Side-chain swaps in a minibinder against a Burkholderiales hydrogenase

The target is a hydrogenase protein from Burkholderiales, possibly a single domain of it.

Target sequence: MCIGIPMQISRIEPGHAQCLGRGQTRRINTALVGRLQPGDWVLVFIDSAQELLSPERAQEINATLDLMEAALQGEAHDLSVGFALPSAMSQADMAALCGAPHP

Starting minibinder sequence: SPSREELEEELRELASLMVQFLPVRMRGEESESEEEEEEEKELKRKIKRKLRRLRKRSKGNPEIAARLRGLDFIFRLMEEERAAAQ

Here is the predicted structure of the unmutated complex.
């Protein structure tokens, strides 16, 4: 349905976890993933953790999302390697990359 | 052997193609005309060719290979999104 994003566990709760990632803090359903610890990375799709990620894989995915955000901003402004700030990217575009419905 | 700079430019080009491949609903478009479907198929083929080419050209460069794995993963998720929308 939507592109998943990497988020890092900050606190474990029964069946859920508080997660941080890409400028967001969200309470994520963790029922589909096994044992988790604070500091673990997970791929978050909608409101659920889909799989455990190694730190290296989380970095790879985040770098990919950064490249795509820059490319999206380049189509509107400049195609150079300048990384666009979140404020320069529309909320709808950012939400679509993170798996939220497009307005 | 391609330089790191050349590989980075190819990664940026690939990311640009993947942005164009974003599902129509993510870009606020709702048309699924026959012309748009053919453009989507061509874009998908182009992305796959670049992924395959870069995979070969990035052997021996772990940093570039890692970035390529990220792009490949996101592309597969995007393909799943489009299939589910049919």
């Amino acid at each position: 349905m939507c592109i998943g994003i990497p988020m890092q566990i900050s606190r474990i709760e029964p069946g859920h976890a508080q997660c941080l990632g890409r400028g967001q803090t969200r309470r994520i359903n963790t029922a589909l993933v096994g044992r988790l610890q604070p500091g673990d990375w997970v791929l978050v799709f909608i409101d659920s953790a889909q799989e455990l990620l190694s730190p290296e894989r989380a970095q790879e995915i985040n770098a990919t999302l950064d490249l795509m955000e820059a490319a999206l901003q380049g189509e509107a402004h400049d195609l150079s390697v300048g990384f666009a700030l979140p404020s320069a990217m529309s909320q709808a575009d950012m939400a679509a990359l993170c798996g939220a419905p497009h307005p | 052997s391609p330089s790191r700079e050349e590989l980075e430019e190819e990664l940026r080009e690939l990311a640009s193609l993947m942005v164009q491949f974003l599902p129509v609903r993510m870009r606020g478009e709702e048309s699924e005309s026959e012309e748009e479907e053919e453009e989507e198929k061509e874009l998908k083929r182009k992305i796959k060719r670049k992924l395959r080419r870069l995979r070969k050209r990035s052997k021996g460069n772990p940093e570039i290979a890692a970035r390529l794995r990220g792009l490949d993963f996101i592309f597969r998720l995007m393909e799943e999104e489009r299939a589910a929308a049919q």

All structures and outcomes here are computational predictions, and none has been tested by experiment.

Round 1. The swap E81Q, in helix 3 of the binder, is predicted to strengthen binding. The starting design cannot be placed reliably on the target, so E81 has no contacts to compare. The variant settles into a defined pose, with Q81 resting against target M1 and F45 and forming a hydrogen bond to the backbone of target C2. Glutamine has the reach of glutamate, but it is neutral and can donate hydrogen bonds as well as accept them, which probably suits this largely nonpolar spot. The E81Q variant becomes the working design.

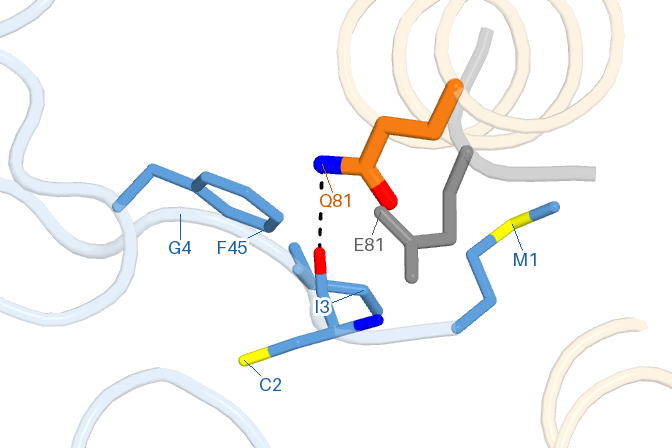
Close-up of E81Q, with the old side chain in gray, the new one in orange, and target M1, C2, I3, G4 and F45 in blue. Only one of the repeated predictions is pictured each time, with dashes for its possible hydrogen bonds; the text counts only contacts that most of the models share.

Round 2. With F73L in helix 3, predicted binding is much weaker. In the working design, the ring of F73 lies against target L43, R57 and I61, whereas the leucine variant has no dependable pose. Leucine is also hydrophobic, but it is smaller and lacks a flat face, so it may be unable to span the aliphatic side chains and the arginine's long stem. F73 stays.

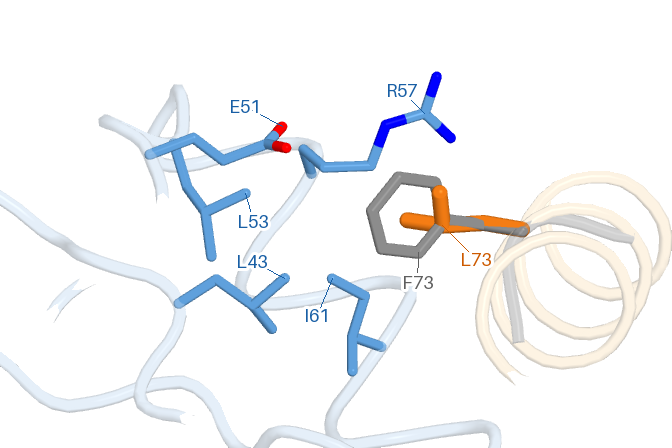
Close-up of F73L with target L43, E51, L53, R57 and I61.

Round 3. P23L, in the binder loop after helix 1, is predicted to diminish binding sharply. P23 makes no consistent contact with the target at this stage, yet the binder loses its defined placement when leucine replaces it. The contacts do not explain this. Proline restricts the backbone, so one possibility is that it holds the loop in a useful shape. The swap is dropped.

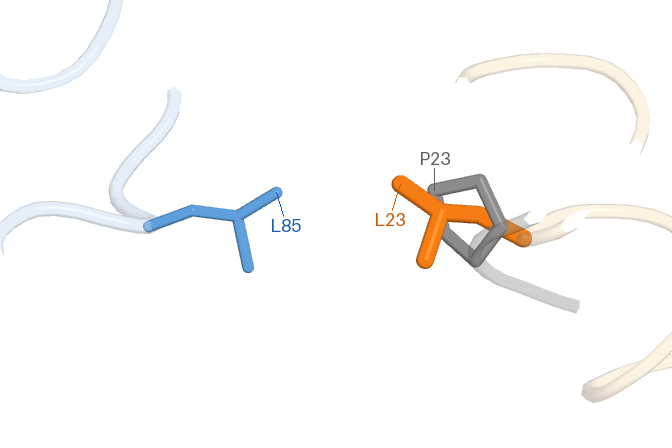
Close-up of P23L with target L85.

Round 4. The variant carrying R69K in helix 3 is predicted to bind far worse. Binder R69 lies along target E60 and forms a salt bridge with it; with lysine, no reliable complex emerges. Both residues are positive, so charge alone seems insufficient. Arginine reaches farther, and its flat guanidinium group can pair with a carboxylate in a way that lysine's amine cannot. The working design keeps R69.

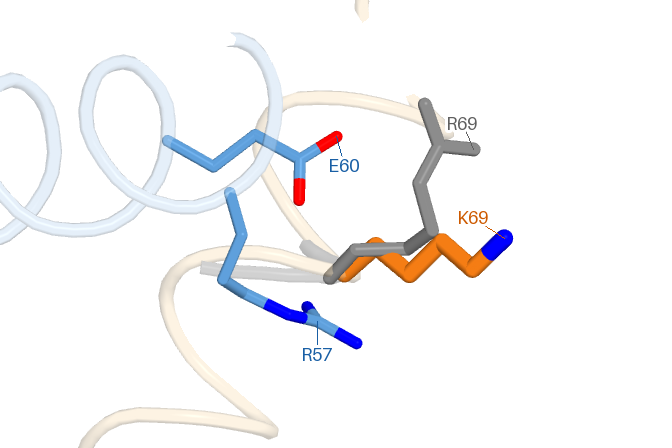
Close-up of R69K with target R57 and E60.

Round 5. The loop swap L22I is predicted to weaken binding. Binder L22 touches target L97, while the isoleucine variant's position on the target is uncertain. These side chains match in size and are both nonpolar, which points to shape. Isoleucine branches next to the backbone and may fit the loop, or the approach to target L97, less well. L22 is retained.

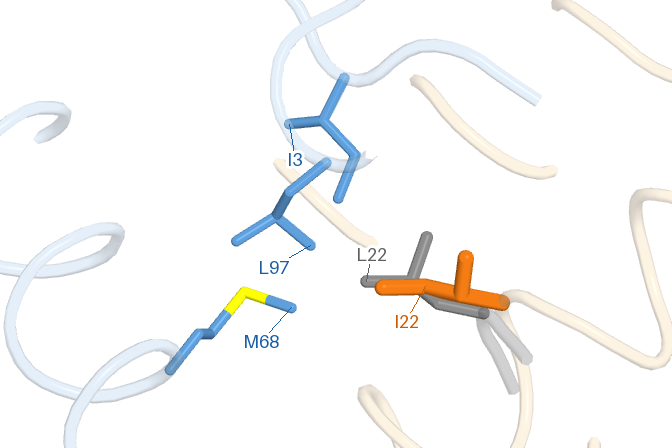
Close-up of L22I with target I3, M68 and L97.

Round 6. Predicted binding is far weaker after A66K in helix 3. Binder A66 only grazes target E60, and the lysine variant has no trustworthy pose. A positive charge might seem a natural partner for that glutamate, but there is no sign of such a pairing. The long side chain may be too bulky where the helix approaches the target, though without a pose this remains a guess. A66 stays.

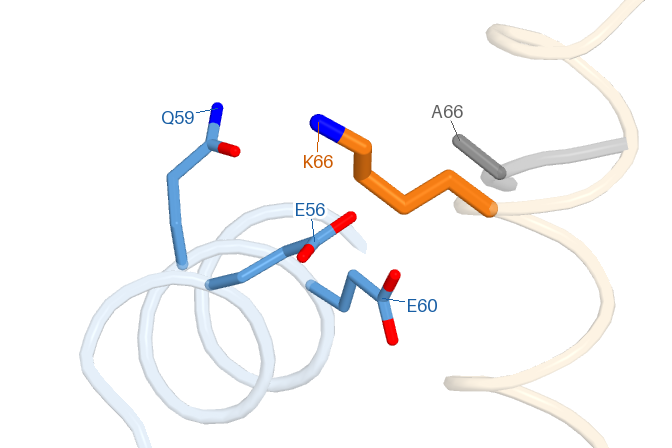
Close-up of A66K with target E56, Q59 and E60.

Round 7. V24T, in the loop, is predicted to boost binding. Neither valine nor threonine makes a lasting contact with the target here, so no direct interaction accounts for the gain. Threonine keeps the branched shape while exchanging a methyl group for a hydroxyl, which may be more comfortable in a loop open to water. V24T joins E81Q in the working design.

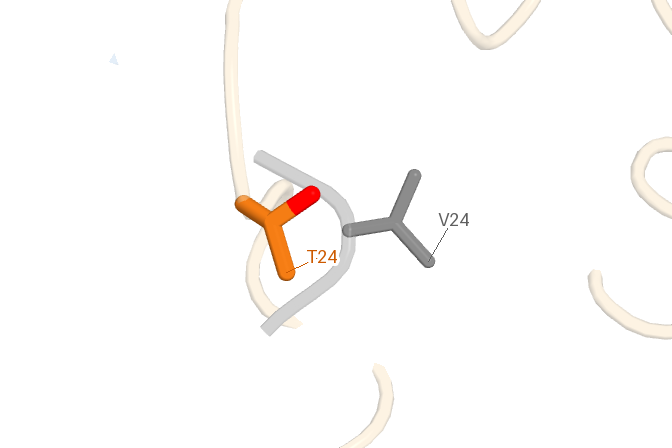
Close-up of V24T, with no target residue near enough to be drawn.

Round 8. With the loop swap R27Q, the design is predicted to bind far better. Position 27 has no steady hold on the target before or after, but the binder shifts its pose and nearby loop residues find new partners. Binder L22 now leans on target D93, binder T24 forms a hydrogen bond to that same aspartate, and binder R25 makes a salt bridge with target E75. The benefit appears indirect: removing a long, charged side chain may let the loop settle differently. R27Q is carried forward.

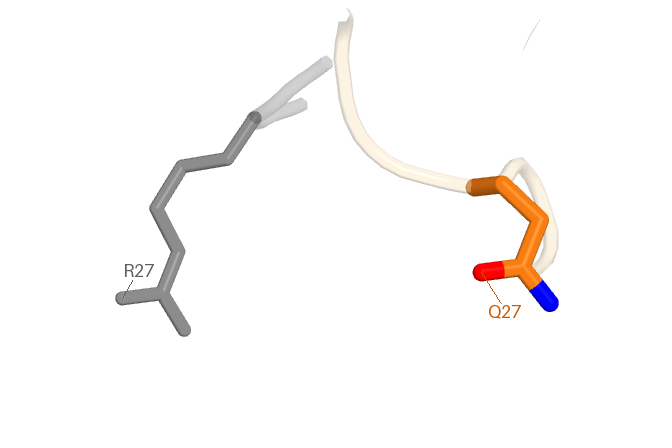
Close-up of R27Q, with no target residue within drawing range.

Round 9. R25L, in the same loop, is predicted to weaken binding greatly. Binder R25 forms salt bridges with target E75 and D93 and also lies against the latter, whereas L25 finds no stable partner. Its binder neighbors suffer too, as L22 parts from target M68 and D93, and T24 loses its hydrogen bond to target D93. Leucine cannot pair with acidic groups, so the swap probably releases a tether that holds the loop in this pose. R25 is kept.

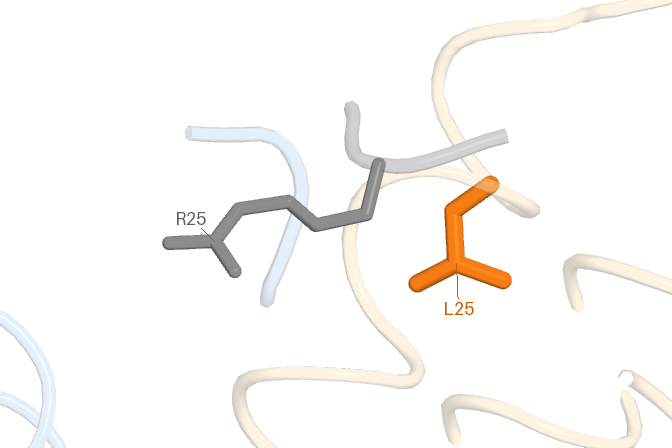
Close-up of R25L, with no target residue close enough to show.

Round 10. F73L is tried again, now alongside V24T and R27Q, and is again predicted to bind much worse. Binder F73 still covers target L43, R57 and I61, and leucine once more leaves the complex ill defined. The improved loop apparently cannot make up for the missing ring, which supports reading F73 as an anchor. The working design is unchanged.

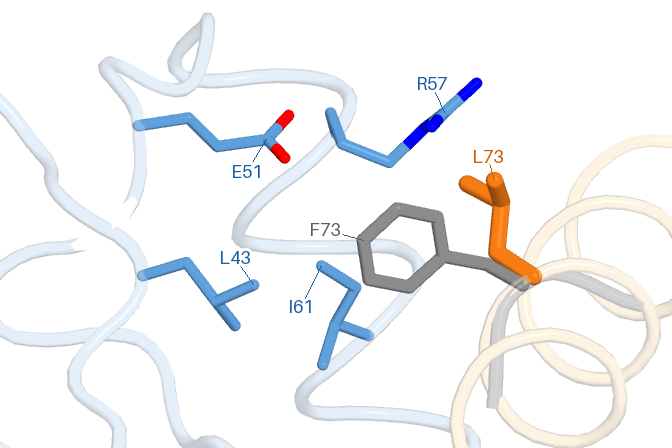
Close-up of F73L with target L43, E51, R57 and I61.

Round 11. Q81S in helix 3 is predicted to diminish binding severely. Binder Q81 forms a hydrogen bond to the backbone of target C2, while S81 merely brushes target M1. Elsewhere, binder L71 gains contact with target L67, but binder L22 leaves target M68 and binder I74 leaves target I61. Serine is neutral and polar but probably too short to reach the target backbone. Together with round 1, this suggests that both length and a neutral amide matter, and Q81 stays.

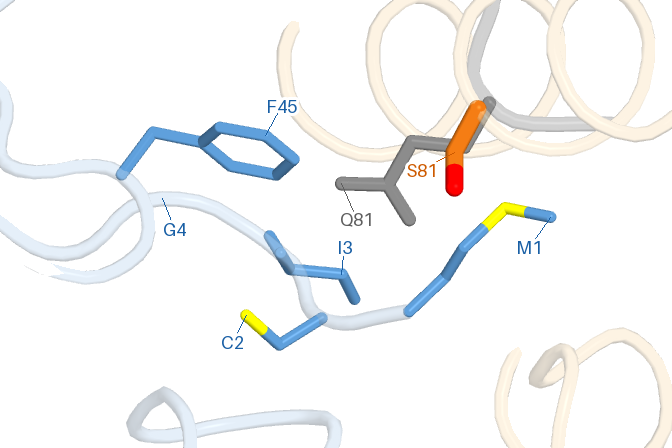
Close-up of Q81S with target M1, C2, I3, G4 and F45.

Round 12. Predicted binding is much weaker with L71Y in helix 3. Like leucine, tyrosine sits against target T64 and keeps a backbone hydrogen bond to it, and the larger side chain also reaches target L67. Binder I74 gains contact with target M68. However, binder A15 separates from target M68, and binder L22 and T24 lose their hold on target D93. The local gains may be outweighed by a poorer fit elsewhere, or by the cost of placing a hydroxyl near nonpolar surface. The swap is not kept.

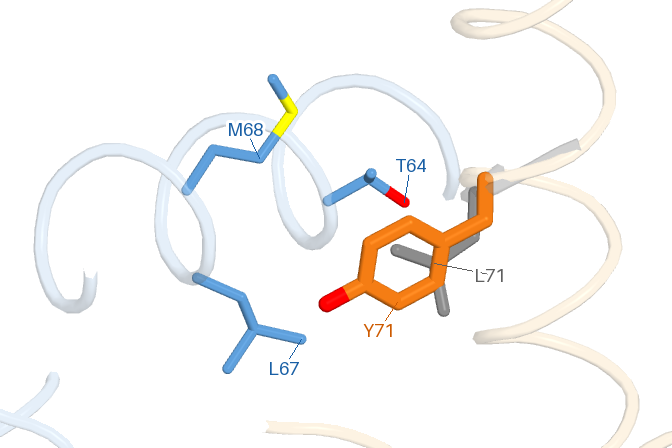
Close-up of L71Y with target T64, L67 and M68.

Round 13. L71F, at the same position, is predicted to strengthen binding. F71 preserves the packing and backbone hydrogen bond with target T64 and extends to target L67, while binder I74 gains target L65 and M68. The contacts of binder L22 and T24 with target D93 disappear, as does the salt bridge between binder R25 and target E75. Since the D93 contacts also go in round 12, their loss alone cannot explain the tyrosine result. The likelier difference is that phenylalanine adds hydrophobic packing without a hydroxyl and without drawing binder A15 off target M68. L71F enters the working design.

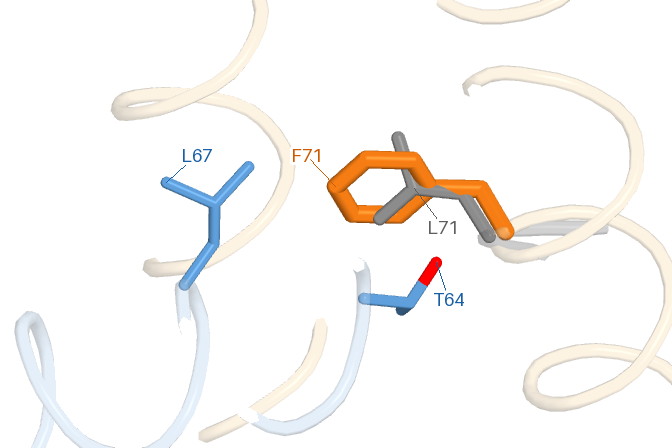
Close-up of L71F with target T64 and L67.

Round 14. The loop variant P23F is predicted to bind worse. By now binder P23 rests on target M1, and phenylalanine trades that contact for target L72, L85, P86 and M89. Meanwhile, binder L22 and I74 both lose target M68, and binder R76 comes close to target R57, another positive charge. The ring finds a hydrophobic patch of its own, but seemingly at the expense of the binder's fit at the main site. P23 stays.

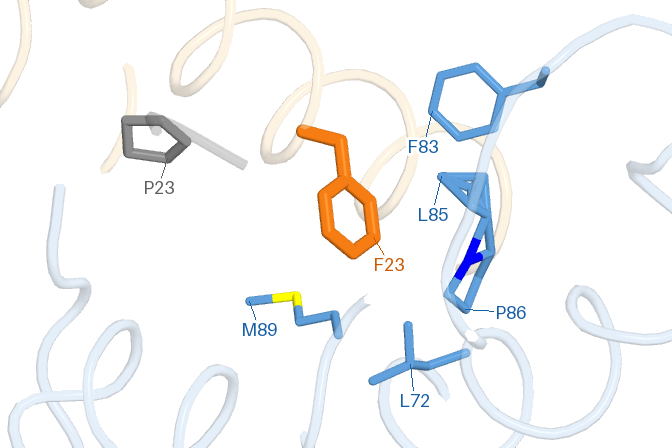
Close-up of P23F with target L72, F83, L85, P86 and M89.

Round 15. L22M, in the loop, leaves predicted binding about the same. Leucine contacts target I3, M68 and L97, and methionine keeps I3 and L97 but not M68. Binder Q81 also slips off target F45, with no evident net cost. Methionine is flexible and, like leucine, has no branch next to the backbone, which may be why it is tolerated where isoleucine, in an earlier design, is not. The working design keeps L22.

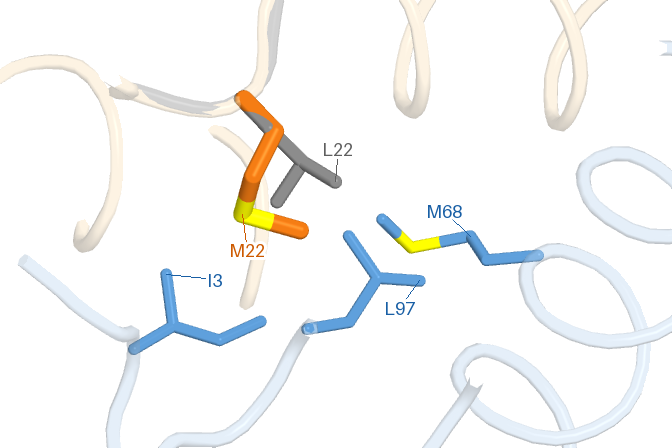
Close-up of L22M with target I3, M68 and L97.

Round 16. With P23I in the loop, predicted binding is weaker. Isoleucine touches target P86 in place of target M1. As in round 14, binder L22 loses target M68, and binder R76 approaches the like-charged target R57. Leucine, phenylalanine and isoleucine all fall short of proline here, which suggests that its backbone constraint matters more than extra hydrophobic surface. The swap is discarded.

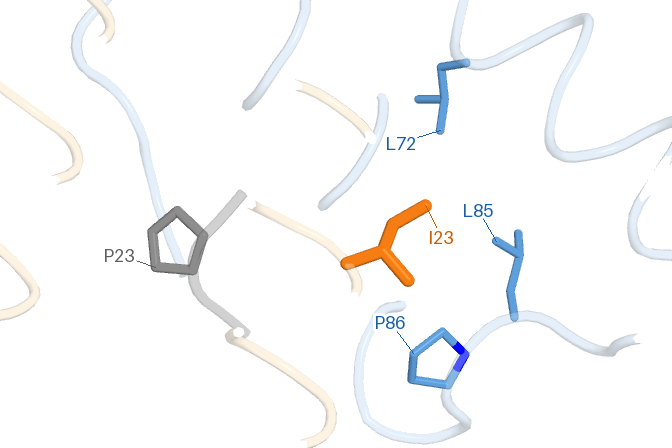
Close-up of P23I with target L72, L85 and P86.

Round 17. L11R, in helix 1, is predicted to weaken binding. Both leucine and arginine make only glancing contact with target L67, so the contacts offer no clear cause. Arginine may be unwelcome beside a nonpolar target residue, or leucine may help hold the binder's own helices together. L11 is retained.

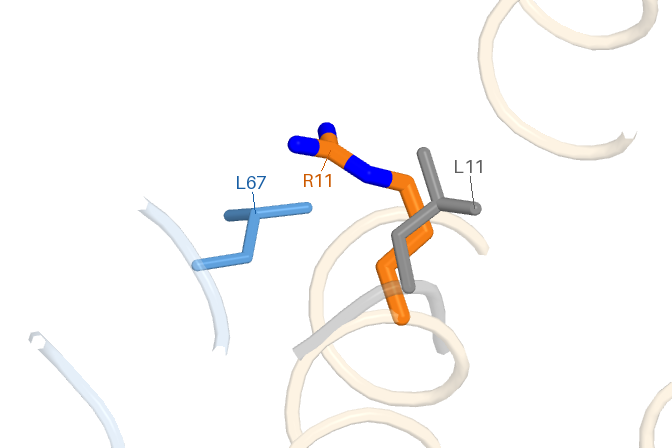
Close-up of L11R with target L67.

The best design overall is the working design from round 13, which carries V24T, R27Q, L71F and E81Q. It is predicted to bind far better than the starting design, and its interface is modelled with confidence.

Final minibinder sequence: SPSREELEEELRELASLMVQFLPTRMQGEESESEEEEEEEKELKRKIKRKLRRLRKRSKGNPEIAARLRGFDFIFRLMEEQRAAAQ

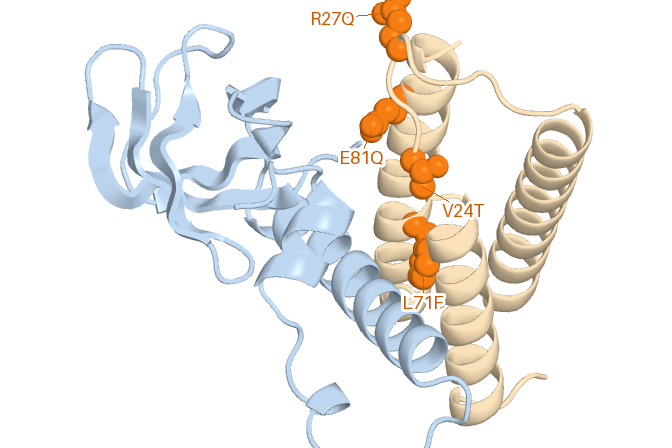
The whole final complex, with the target in pale blue, the binder in pale orange, and the side chains changed by V24T, R27Q, L71F and E81Q as orange spheres.

For this target, the predictions favor a mostly hydrophobic interface carried by binder helix 3. They favor phenylalanine at position 73, over target L43, R57 and I61, and again at position 71, against target T64 and L67. Binder I74 covers target I61, T64, L65 and M68, while binder L77 and M78 meet target L43 and I3, respectively. From helix 1, binder A15, M18 and V19 gather around target M68. These supporting residues are never swapped, so the case for nonpolar side chains there rests on the modelled contacts alone.

The favored polar contacts are specific. Binder position 69 does better with arginine than lysine opposite target E60, and nearby position 66 does better with a small alanine than with lysine. At position 81, the predictions prefer glutamine, which is neutral and long enough to reach the backbone of target C2.

In the binder loop, they favor leucine or methionine at 22, facing target I3 and L97, and proline at 23, which joins binder M26 against target M1. Binder T24, R25 and Q27 each outperform the alternative tried, although none is among the final design's main contacts.

The swaps to avoid, according to the predictions, are those that shrink binder F73 or Q81, put a charge at 11, 66 or 81, add a hydroxyl to the ring at 71, place isoleucine at 22, or exchange P23 or R25 for a bulky hydrophobic residue. Extra contact at the swapped position is not enough for stronger predicted binding, and needs to be weighed against what changes across the rest of the interface.